Engineer: The target is an ABM domain-containing protein from Chloroflexota: MYSRVISVYAKPGRLEDVKQLIEKSIMPAARRYAGFHYWCQMSSPETNKMMSITLWGNESDMNAFGNKELAQIMTQLQLLIEVDTLAMETFHVDLAADAIPAMIVDQISDAILVSA

The starting nanobody, numbered sequentially along its chain, is: QVQLVESGGGVVQTGDSLMLSCTVSGHTFSVNSMGWFRQTPRKQREFVAAINRDGDVTIYGNSVKGRFTVSRDNAKNMVYLRMNSLKPEDTAVYFCAVSVGDDGGGLFPNNADYWGQGTQVTVSS

The predicted pose of the binder on its target:
Amino acid sequence: MYSRVISVYAKPGRLEDVKQLIEKSIMPAARRYAGFHYWCQMSSPETNKMMSITLWGNESDMNAFGNKELAQIMTQLQLLIEVDTLAMETFHVDLAADAIPAMIVDQISDAILVSA
Amino acid sequence: QVQLVESGGGVVQTGDSLMLSCTVSGHTFSVNSMGWFRQTPRKQREFVAAINRDGDVTIYGNSVKGRFTVSRDNAKNMVYLRMNSLKPEDTAVYFCAVSVGDDGGGLFPNNADYWGQGTQVTVSS
């Protein structure tokens, strides 16, 4: 499993415009790729820094999405961001875990206490 | 291996135009995005422009948008930067850069794989 992490600063006052462009124009496109697993879109309103973390089941779908969909959106996106702050990194995903629901954690804790 | 050689730099006057060229040689089959960066003394390297493999997507730094045009000729393995309406602030060493293989949709400042040695552009008042 692969992760692509992209960071950039939005122009002053344009954070929400970037978020809307991503939500409406490119997140739906990612869902058309069978290898797409997850998208976490984050921002720091205090600094205008934005970060996207995407998870992919295979490298080829991750790269195909980047080469087609990310490239196409850049015409609009570049009007809203500080382009020279764009950075991209790719990672192998070595370890991943699902959230443990609070109810399940309480049941595990109770079982441990009873057996003592 | 990929090698990049810039040319076309020089001294010009405010308001002039200049075209930079970059010849890409070696294992050029794997070359994907191409672009330009610039460096002044005591500042970090600044992104100028990039163009994707097919040439249909171009990206410009804020300070040059509307004045500079990036283009490429894949048959010749060349990338160009046409600089119009030059200002003293454009004075810098200009570097050609490329990414190879799958580059995730473009040439970003941190994903360039090969760099040229640079060409000086000086814009006089």
């Amino acid at each position: 499993m692969y992760s692509r992490v992209i960071s950039v600063y939005a122009k002053p006052g344009r954070l929400e415009d970037v978020k809307q462009l991503i939500e409406k124009s490119i997140m739906p496109a990612a869902r058309r790729y069978a290898g797409f697993h997850y998208w976490c879109q984050m921002s720091s309103p205090e600094t205008n820094k934005m970060m996207s973390i995407t998870l992919w089941g295979n490298e080829s779908d991750m790269n195909a999405f980047g080469n087609k969909e990310l490239a196409q959106i850049m015409t609009q996106l570049q009007l809203l961001i500080e382009v020279d702050t764009l950075a991209m990194e790719t990672f192998h995903v070595d370890l991943a875990a699902d959230a443990i629901p609070a109810m399940i954690v309480d049941q595990i804790s109770d079982a441990i206490l009873v057996s003592a | 291996q990929v090698q990049l050689v810039e040319s076309g730099g020089g001294v010009v006057q405010t308001g002039d135009s200049l075209m930079l060229s970059c010849t890409v040689s070696g294992h050029t089959f794997s070359v994907n995005s191409m672009g330009w960066f610039r460096q002044t003394p005591r500042k970090q390297r600044e992104f100028v422009a990039a163009i994707n493999r097919d040439g249909d997507v171009t990206i410009y730094g804020n300070s040059v948008k509307g004045r500079f045009t990036v283009s490429r000729d894949n048959a010749k393995n060349m990338v160009y930067l046409r600089m119009n309406s030059l200002k003293p602030e454009d004075t810098a060493v200009y570097f050609c850069a490329v990414s190879v293989g799958d580059d995730g949709g473009g040439l970003f400042p941190n994903n360039a794989d090969y760099w040229g040695q640079g060409t000086q552009v000086t814009v006089s008042s």

Analyst: All structures and binding effects here are computed predictions, presumably reasonable but not measured.

Engineer: Is the G104->L, N110->Q mutant predicted to bind more strongly than the starting design?

Analyst: No, about equally, so the start remains the running best. In CDR3, leucine rests against target R4, G66, L70 and M88, which glycine only grazes. But glutamine loses N110's hydrogen bond to the target's M88 backbone, so gain and loss may cancel.

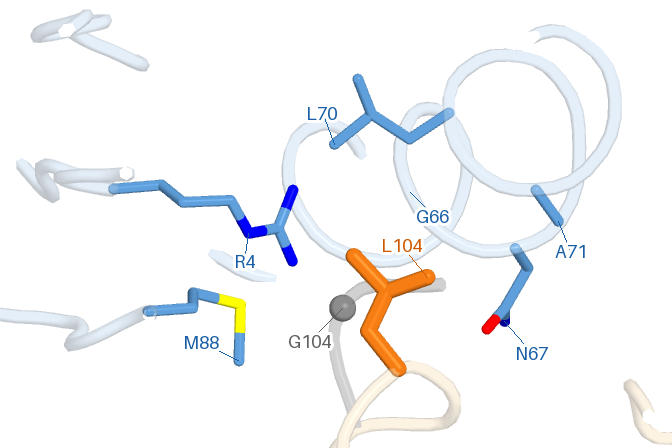
G104->L, with the old residue gray, the new orange, and target R4, G66, L70 and M88 among those in blue. These views use one predicted model apiece and draw its polar contacts as dashes; only those that persist from model to model count as bonds in the text.

Engineer: Should G104->N with P109->M count as a predicted gain of binding?

Analyst: Yes, it gains in the prediction and becomes the running best. Binder N104 lies against target N67 and hydrogen-bonds to it through its own backbone, as does the backbone of binder D102. Binder F108 also reaches target I6. M109 has no steady contact here, though neither mutation is tested alone.

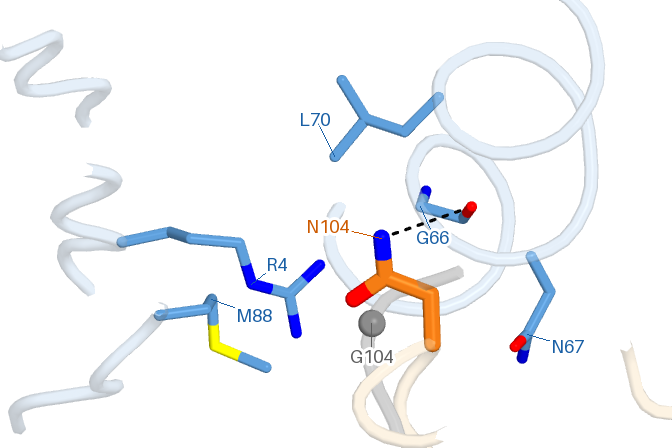
G104->N beside target G66, N67 and L70.

Engineer: Which describes N104->G with A112->Y: predicted stronger or weaker than the running best?

Analyst: Predicted far stronger, and both mutations carry forward. Restoring glycine gives up the bonds from binder positions 102 and 104 to target N67, while binder L107 settles against target M74. Y112 makes no lasting target contact, so the contacts hardly explain a gain this large.

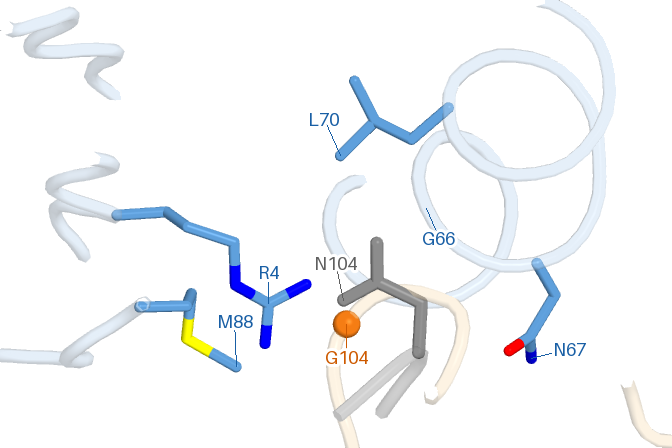
N104->G near target R4, N67 and M88.

Engineer: Is N111->Y expected to make this a better binder?

Analyst: No, a far worse one is expected. Binder N111 only brushes target M88, yet with tyrosine the nanobody cannot be placed reliably. Perhaps this part of CDR3 has no room for a ring.

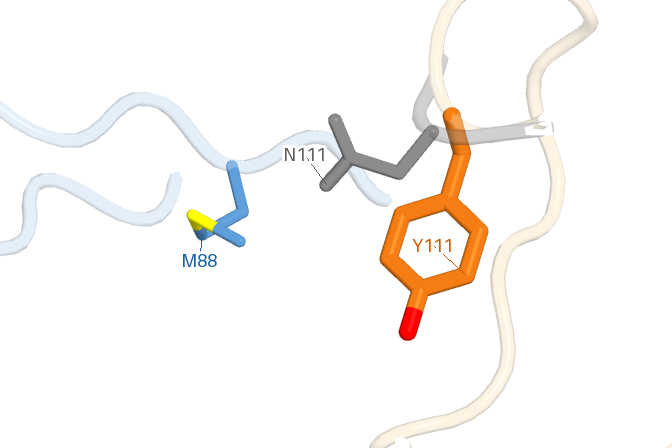
N111->Y overlaid on the earlier pose, beside target M88.

Engineer: I only have budget for predicted improvements. Does I59->S with N111->F qualify?

Analyst: It doesn't; predicted binding drops sharply. I59, in CDR2, sits against target M74, Q78 and V83, and the mutant has no dependable pose. Serine's smaller, polar side chain could be responsible, as could another ring at 111.

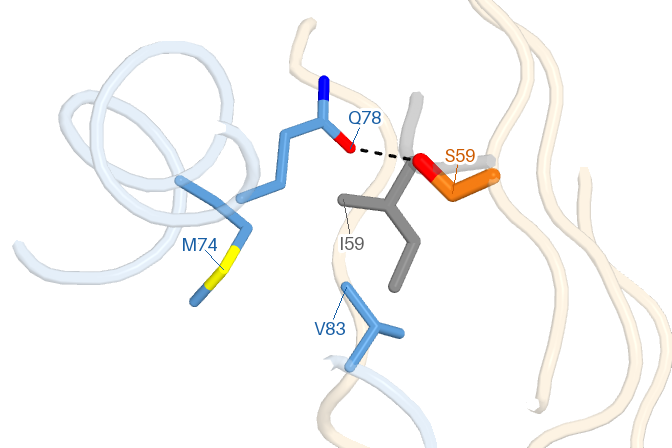
I59->S facing target M74, Q78 and V83.

Engineer: Briefly, what is the expected effect of S30->N with N110->F?

Analyst: It is expected to diminish binding greatly. Phenylalanine lies against target L86 and A87 but cannot make N110's hydrogen bond to the M88 backbone. The running best's backbone bond between binder M109 and target L86 also goes. Position 30, in CDR1, has no steady contact either way, which makes 110 the likelier cause.

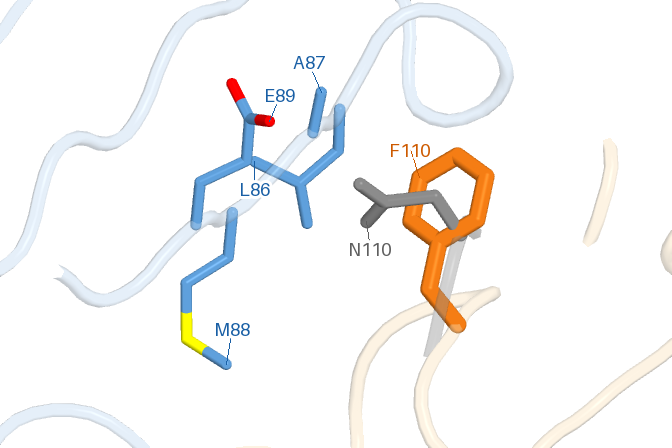
N110->F alongside target L86, A87, M88 and E89.

Engineer: Is the D102->E mutant modelled as stronger than the running best?

Analyst: Yes, it is modelled as stronger and becomes the running best. Glutamate keeps the charge and the contact with target N63, and its backbone now hydrogen-bonds to target N67. Binder N32 also bonds to N67, and binder M109 meets target V83. The extra methylene may let the loop settle better against this polar stretch of helix.

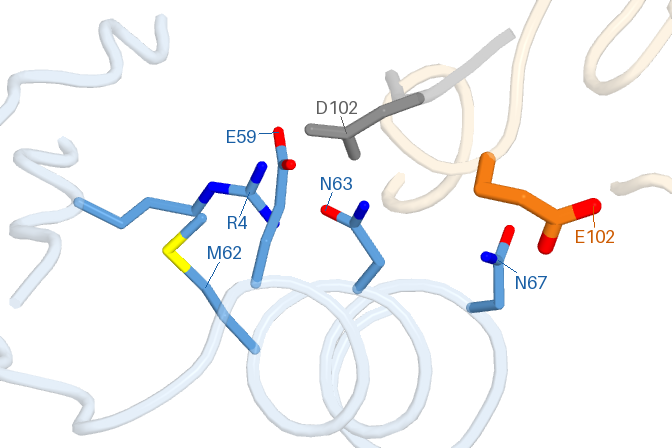
D102->E near target M62, N63 and N67.

Engineer: Should R53->Y with G106->S be considered a predicted gain?

Analyst: No, it loses a great deal of predicted binding. Tyrosine gives up R53's light touch on target N67. Binder G106 skims target G66, A71, M74 and L86, whereas serine skims only A71. The backbones of binder E102 and D103 gain bonds to target N63 and R4 respectively, but E102 no longer nestles against N63, suggesting an unfavorable loop shift.

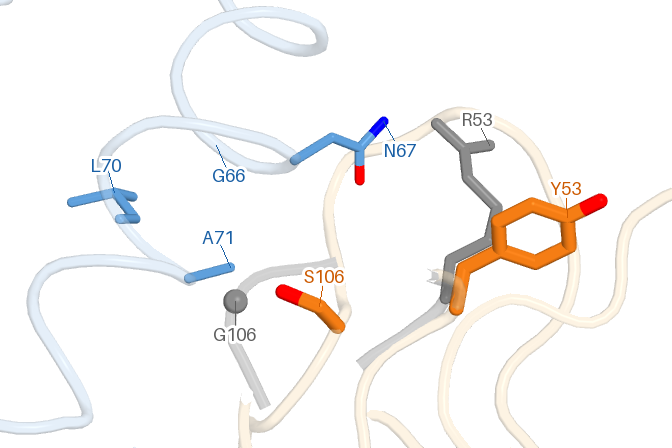
G106->S and R53->Y with target G66, N67, L70 and A71.

Engineer: Is R53->N alone predicted to be stronger or weaker?

Analyst: Predicted weaker. The faint contact with target N67 disappears, along with the bonds to it from binder N32 and E102, and binder I59 leaves target V83. Arginine may help position its neighbors despite touching little itself.

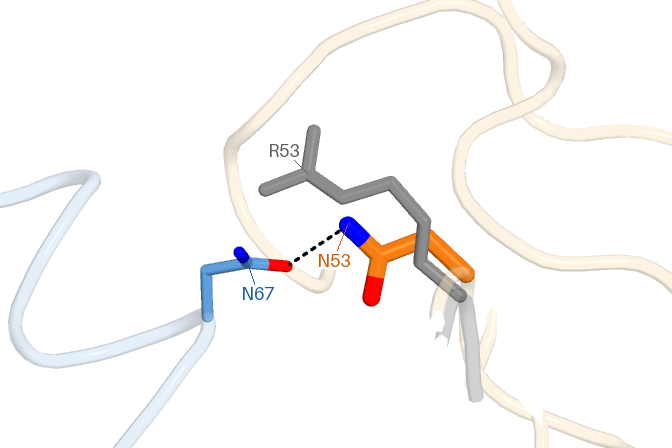
R53->N near target N67.

Engineer: Does R53->L with V57->L make a better binder in the prediction?

Analyst: No, the prediction is much worse. Binder L57 keeps valine's contact with target A71 and adds M74, and binder F47 gains target D84. However, binder I59 loses target M74 and V83, while binder positions 32 and 53 lose target N67. The larger L57 may displace I59, but removing arginine could also account for the decline.

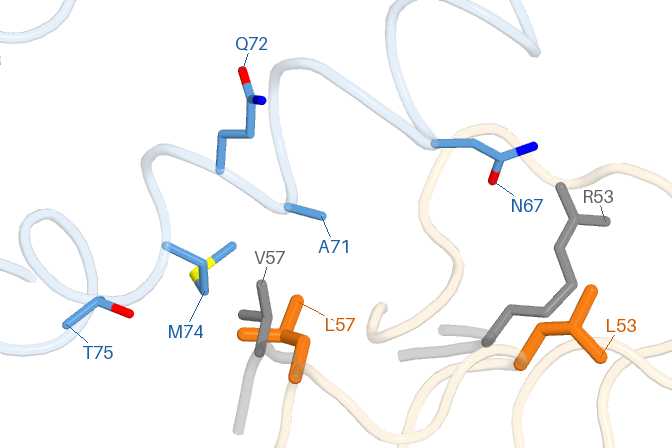
V57->L and R53->L with target N67, A71 and M74.

Engineer: Does G105->P earn a place in a budget reserved for expected gains?

Analyst: It doesn't; expected binding falls steeply. Binder G105 lightly touches target G66 and N67, and proline leaves no trustworthy pose. Its ring restricts the backbone, plausibly forbidding a turn that glycine allows.

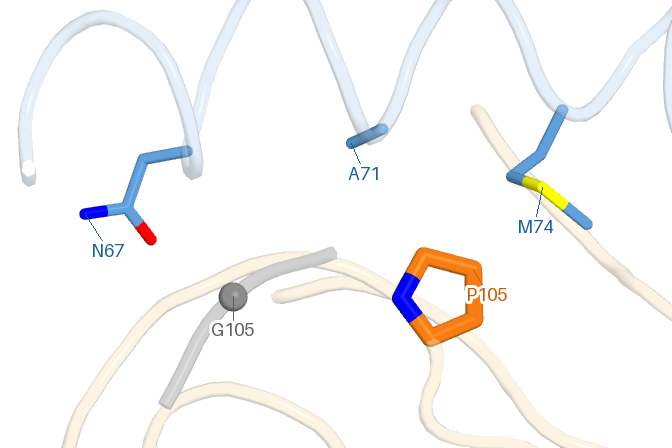
G105->P overlaid on the earlier pose, with target N67, A71 and M74.

Engineer: What effect should I expect from I59->L with N110->I?

Analyst: Expect greatly diminished binding, with no reliable placement on the target. Leucine changes the branching that fits against target M74, Q78 and V83, and isoleucine removes the amide that bonds to the target's M88 backbone. Their effects cannot be separated.

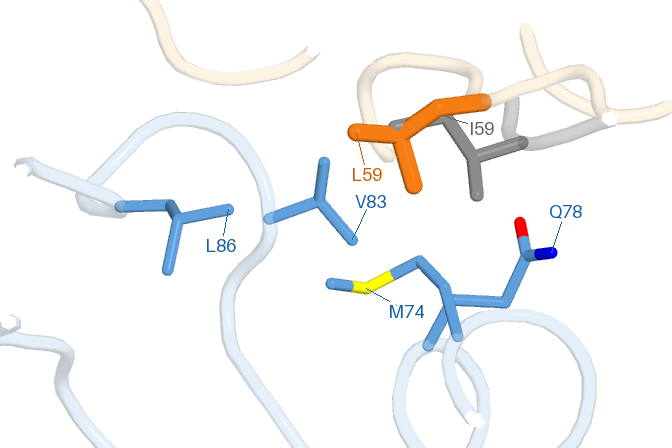
I59->L among target M74, Q78, V83 and L86.

Engineer: Is the M109->W, N110->V mutant predicted to beat the running best?

Analyst: No, it is predicted to be far weaker. Binder M109 lies along target V83, D84 and L86, pairing backbone to backbone with L86, while the mutant's pose is uncertain. Tryptophan may be too bulky there, and valine cannot replace N110's side-chain hydrogen bond.

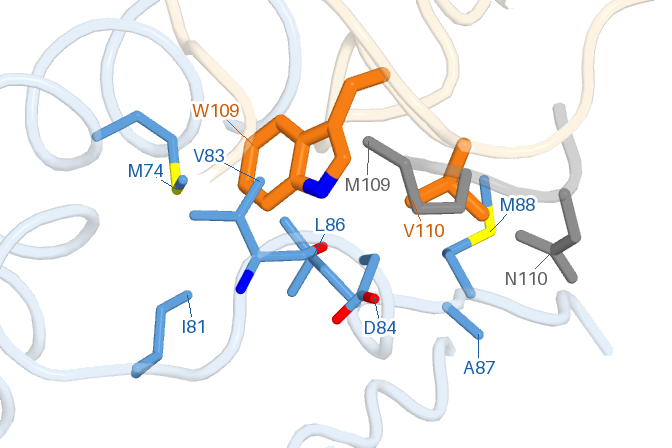
M109->W and N110->V overlaid on the earlier pose, with target V83, D84, L86 and M88.

Engineer: Should G105->V with G106->S count as a computed gain of binding?

Analyst: No, it is a large computed loss. These glycines pass lightly over the target helix around G66, and without them no convincing complex emerges. Added side chains may crowd the helix or limit how CDR3 bends.

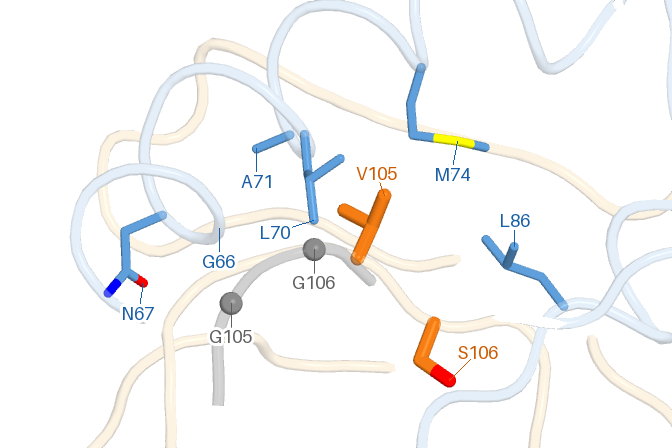
G105->V and G106->S overlaid on the earlier pose, with target G66, N67, A71 and M74.

Engineer: Which is predicted for F108->W with N110->F, stronger binding or weaker?

Analyst: Much weaker binding is predicted. Binder F108 fits against a hydrophobic patch of target I6, L86, A87 and M88, and the mutant cannot be positioned with confidence. Tryptophan might overfill that patch, but N110->F also appears in an earlier poor mutant, so the blame is uncertain.

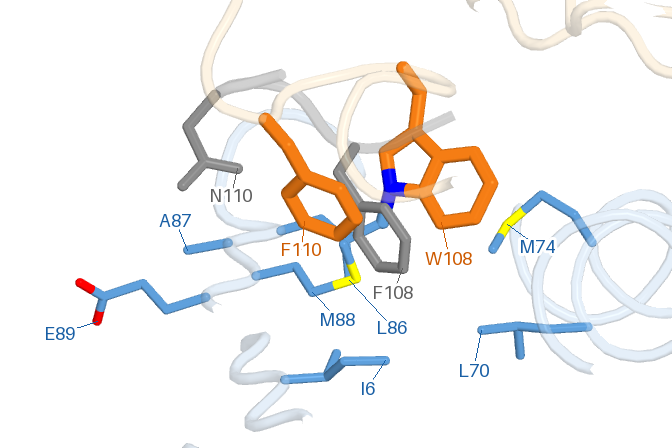
F108->W and N110->F with target I6, L86, A87 and M88.

Engineer: Is N52->K with N110->D expected to improve the binder?

Analyst: No, it is expected to be far worse, and its pose is unresolved. Aspartate resembles asparagine in shape, but cannot donate a hydrogen bond, which may be what the target's M88 backbone needs. Lysine also puts a long, charged chain where binder N52 just grazes target A71.

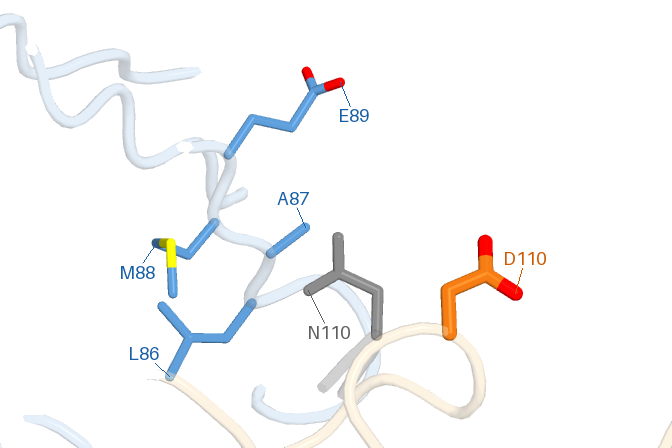
N110->D overlaid on the earlier pose, beside target A87, M88 and E89.

Engineer: If I fund only predicted gains, does N52->I with V57->G qualify?

Analyst: It doesn't; predicted binding goes far down. Both CDR2 residues face target A71, N52 loosely and V57 closely, and the mutant finds no credible pose. Glycine removes valine's nonpolar surface and isoleucine removes a polar group; either could matter.

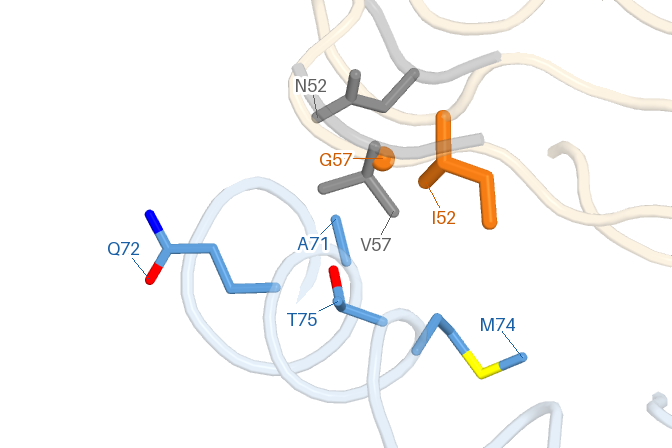
V57->G and N52->I overlaid on the earlier pose, with target A71, Q72, M74 and T75.

Engineer: For my report, what is the expected effect of L107->N with N111->K?

Analyst: It is expected to weaken binding severely. Binder position 107 moves from target M74 to M88, while binder F108 abandons target I6, L86 and A87 for M74. K111 loses asparagine's slight contact with target M88. The loop appears to rearrange, possibly because a polar residue replaces leucine, though lysine may contribute.

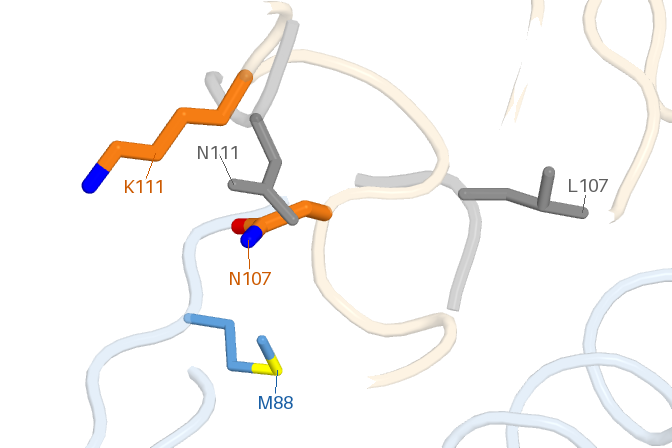
L107->N and N111->K near target M88, with the old binder overlaid on the new pose.

Engineer: Which design is best overall?

Analyst: The one carrying D102->E, P109->M and A112->Y, with glycine restored at 104. It is predicted to bind far better than the start, with a confidently modelled interface: QVQLVESGGGVVQTGDSLMLSCTVSGHTFSVNSMGWFRQTPRKQREFVAAINRDGDVTIYGNSVKGRFTVSRDNAKNMVYLRMNSLKPEDTAVYFCAVSVGEDGGGLFMNNYDYWGQGTQVTVSS

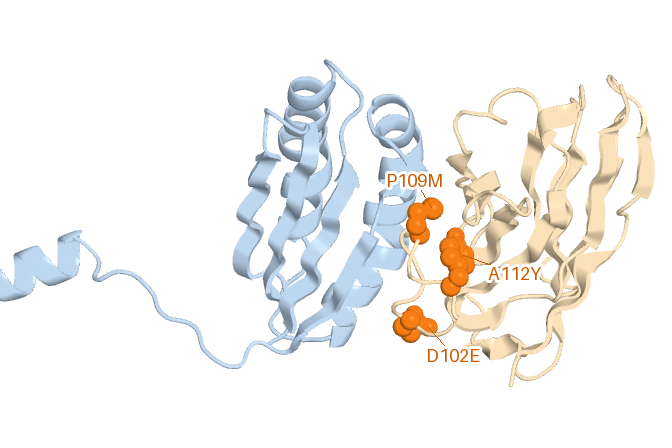
The whole final complex, with the target pale blue, the binder pale orange and side chains that differ from the start as orange spheres.

Engineer: What does this target want from a binder?

Analyst: The predictions favor a hydrophobic CDR3 stretch held by hydrogen bonds to the target's backbone. Binder L107 covers target M74, F108 covers the patch around target I6 and M88, and M109 pairs with target L86. Asparagine at 110 bonds to the target's M88 backbone; no mutant replacing it improves, although each carries a second mutation.

Along the target's helix, they favor glutamate at binder 102 against N63, with its backbone and binder N32 bonding to N67. Nonpolar binder V57 and I59 cover target A71, M74 and V83, helped by framework F47. Target Q78 takes hydrogen bonds from binder K65 and the backbones of T58 and Y60.

They also favor keeping the binder's R53 and its glycines at 104 to 106. They argue against proline at 105, aromatic rings at 111, and trading the hydrogen bond at 110 for nonpolar bulk.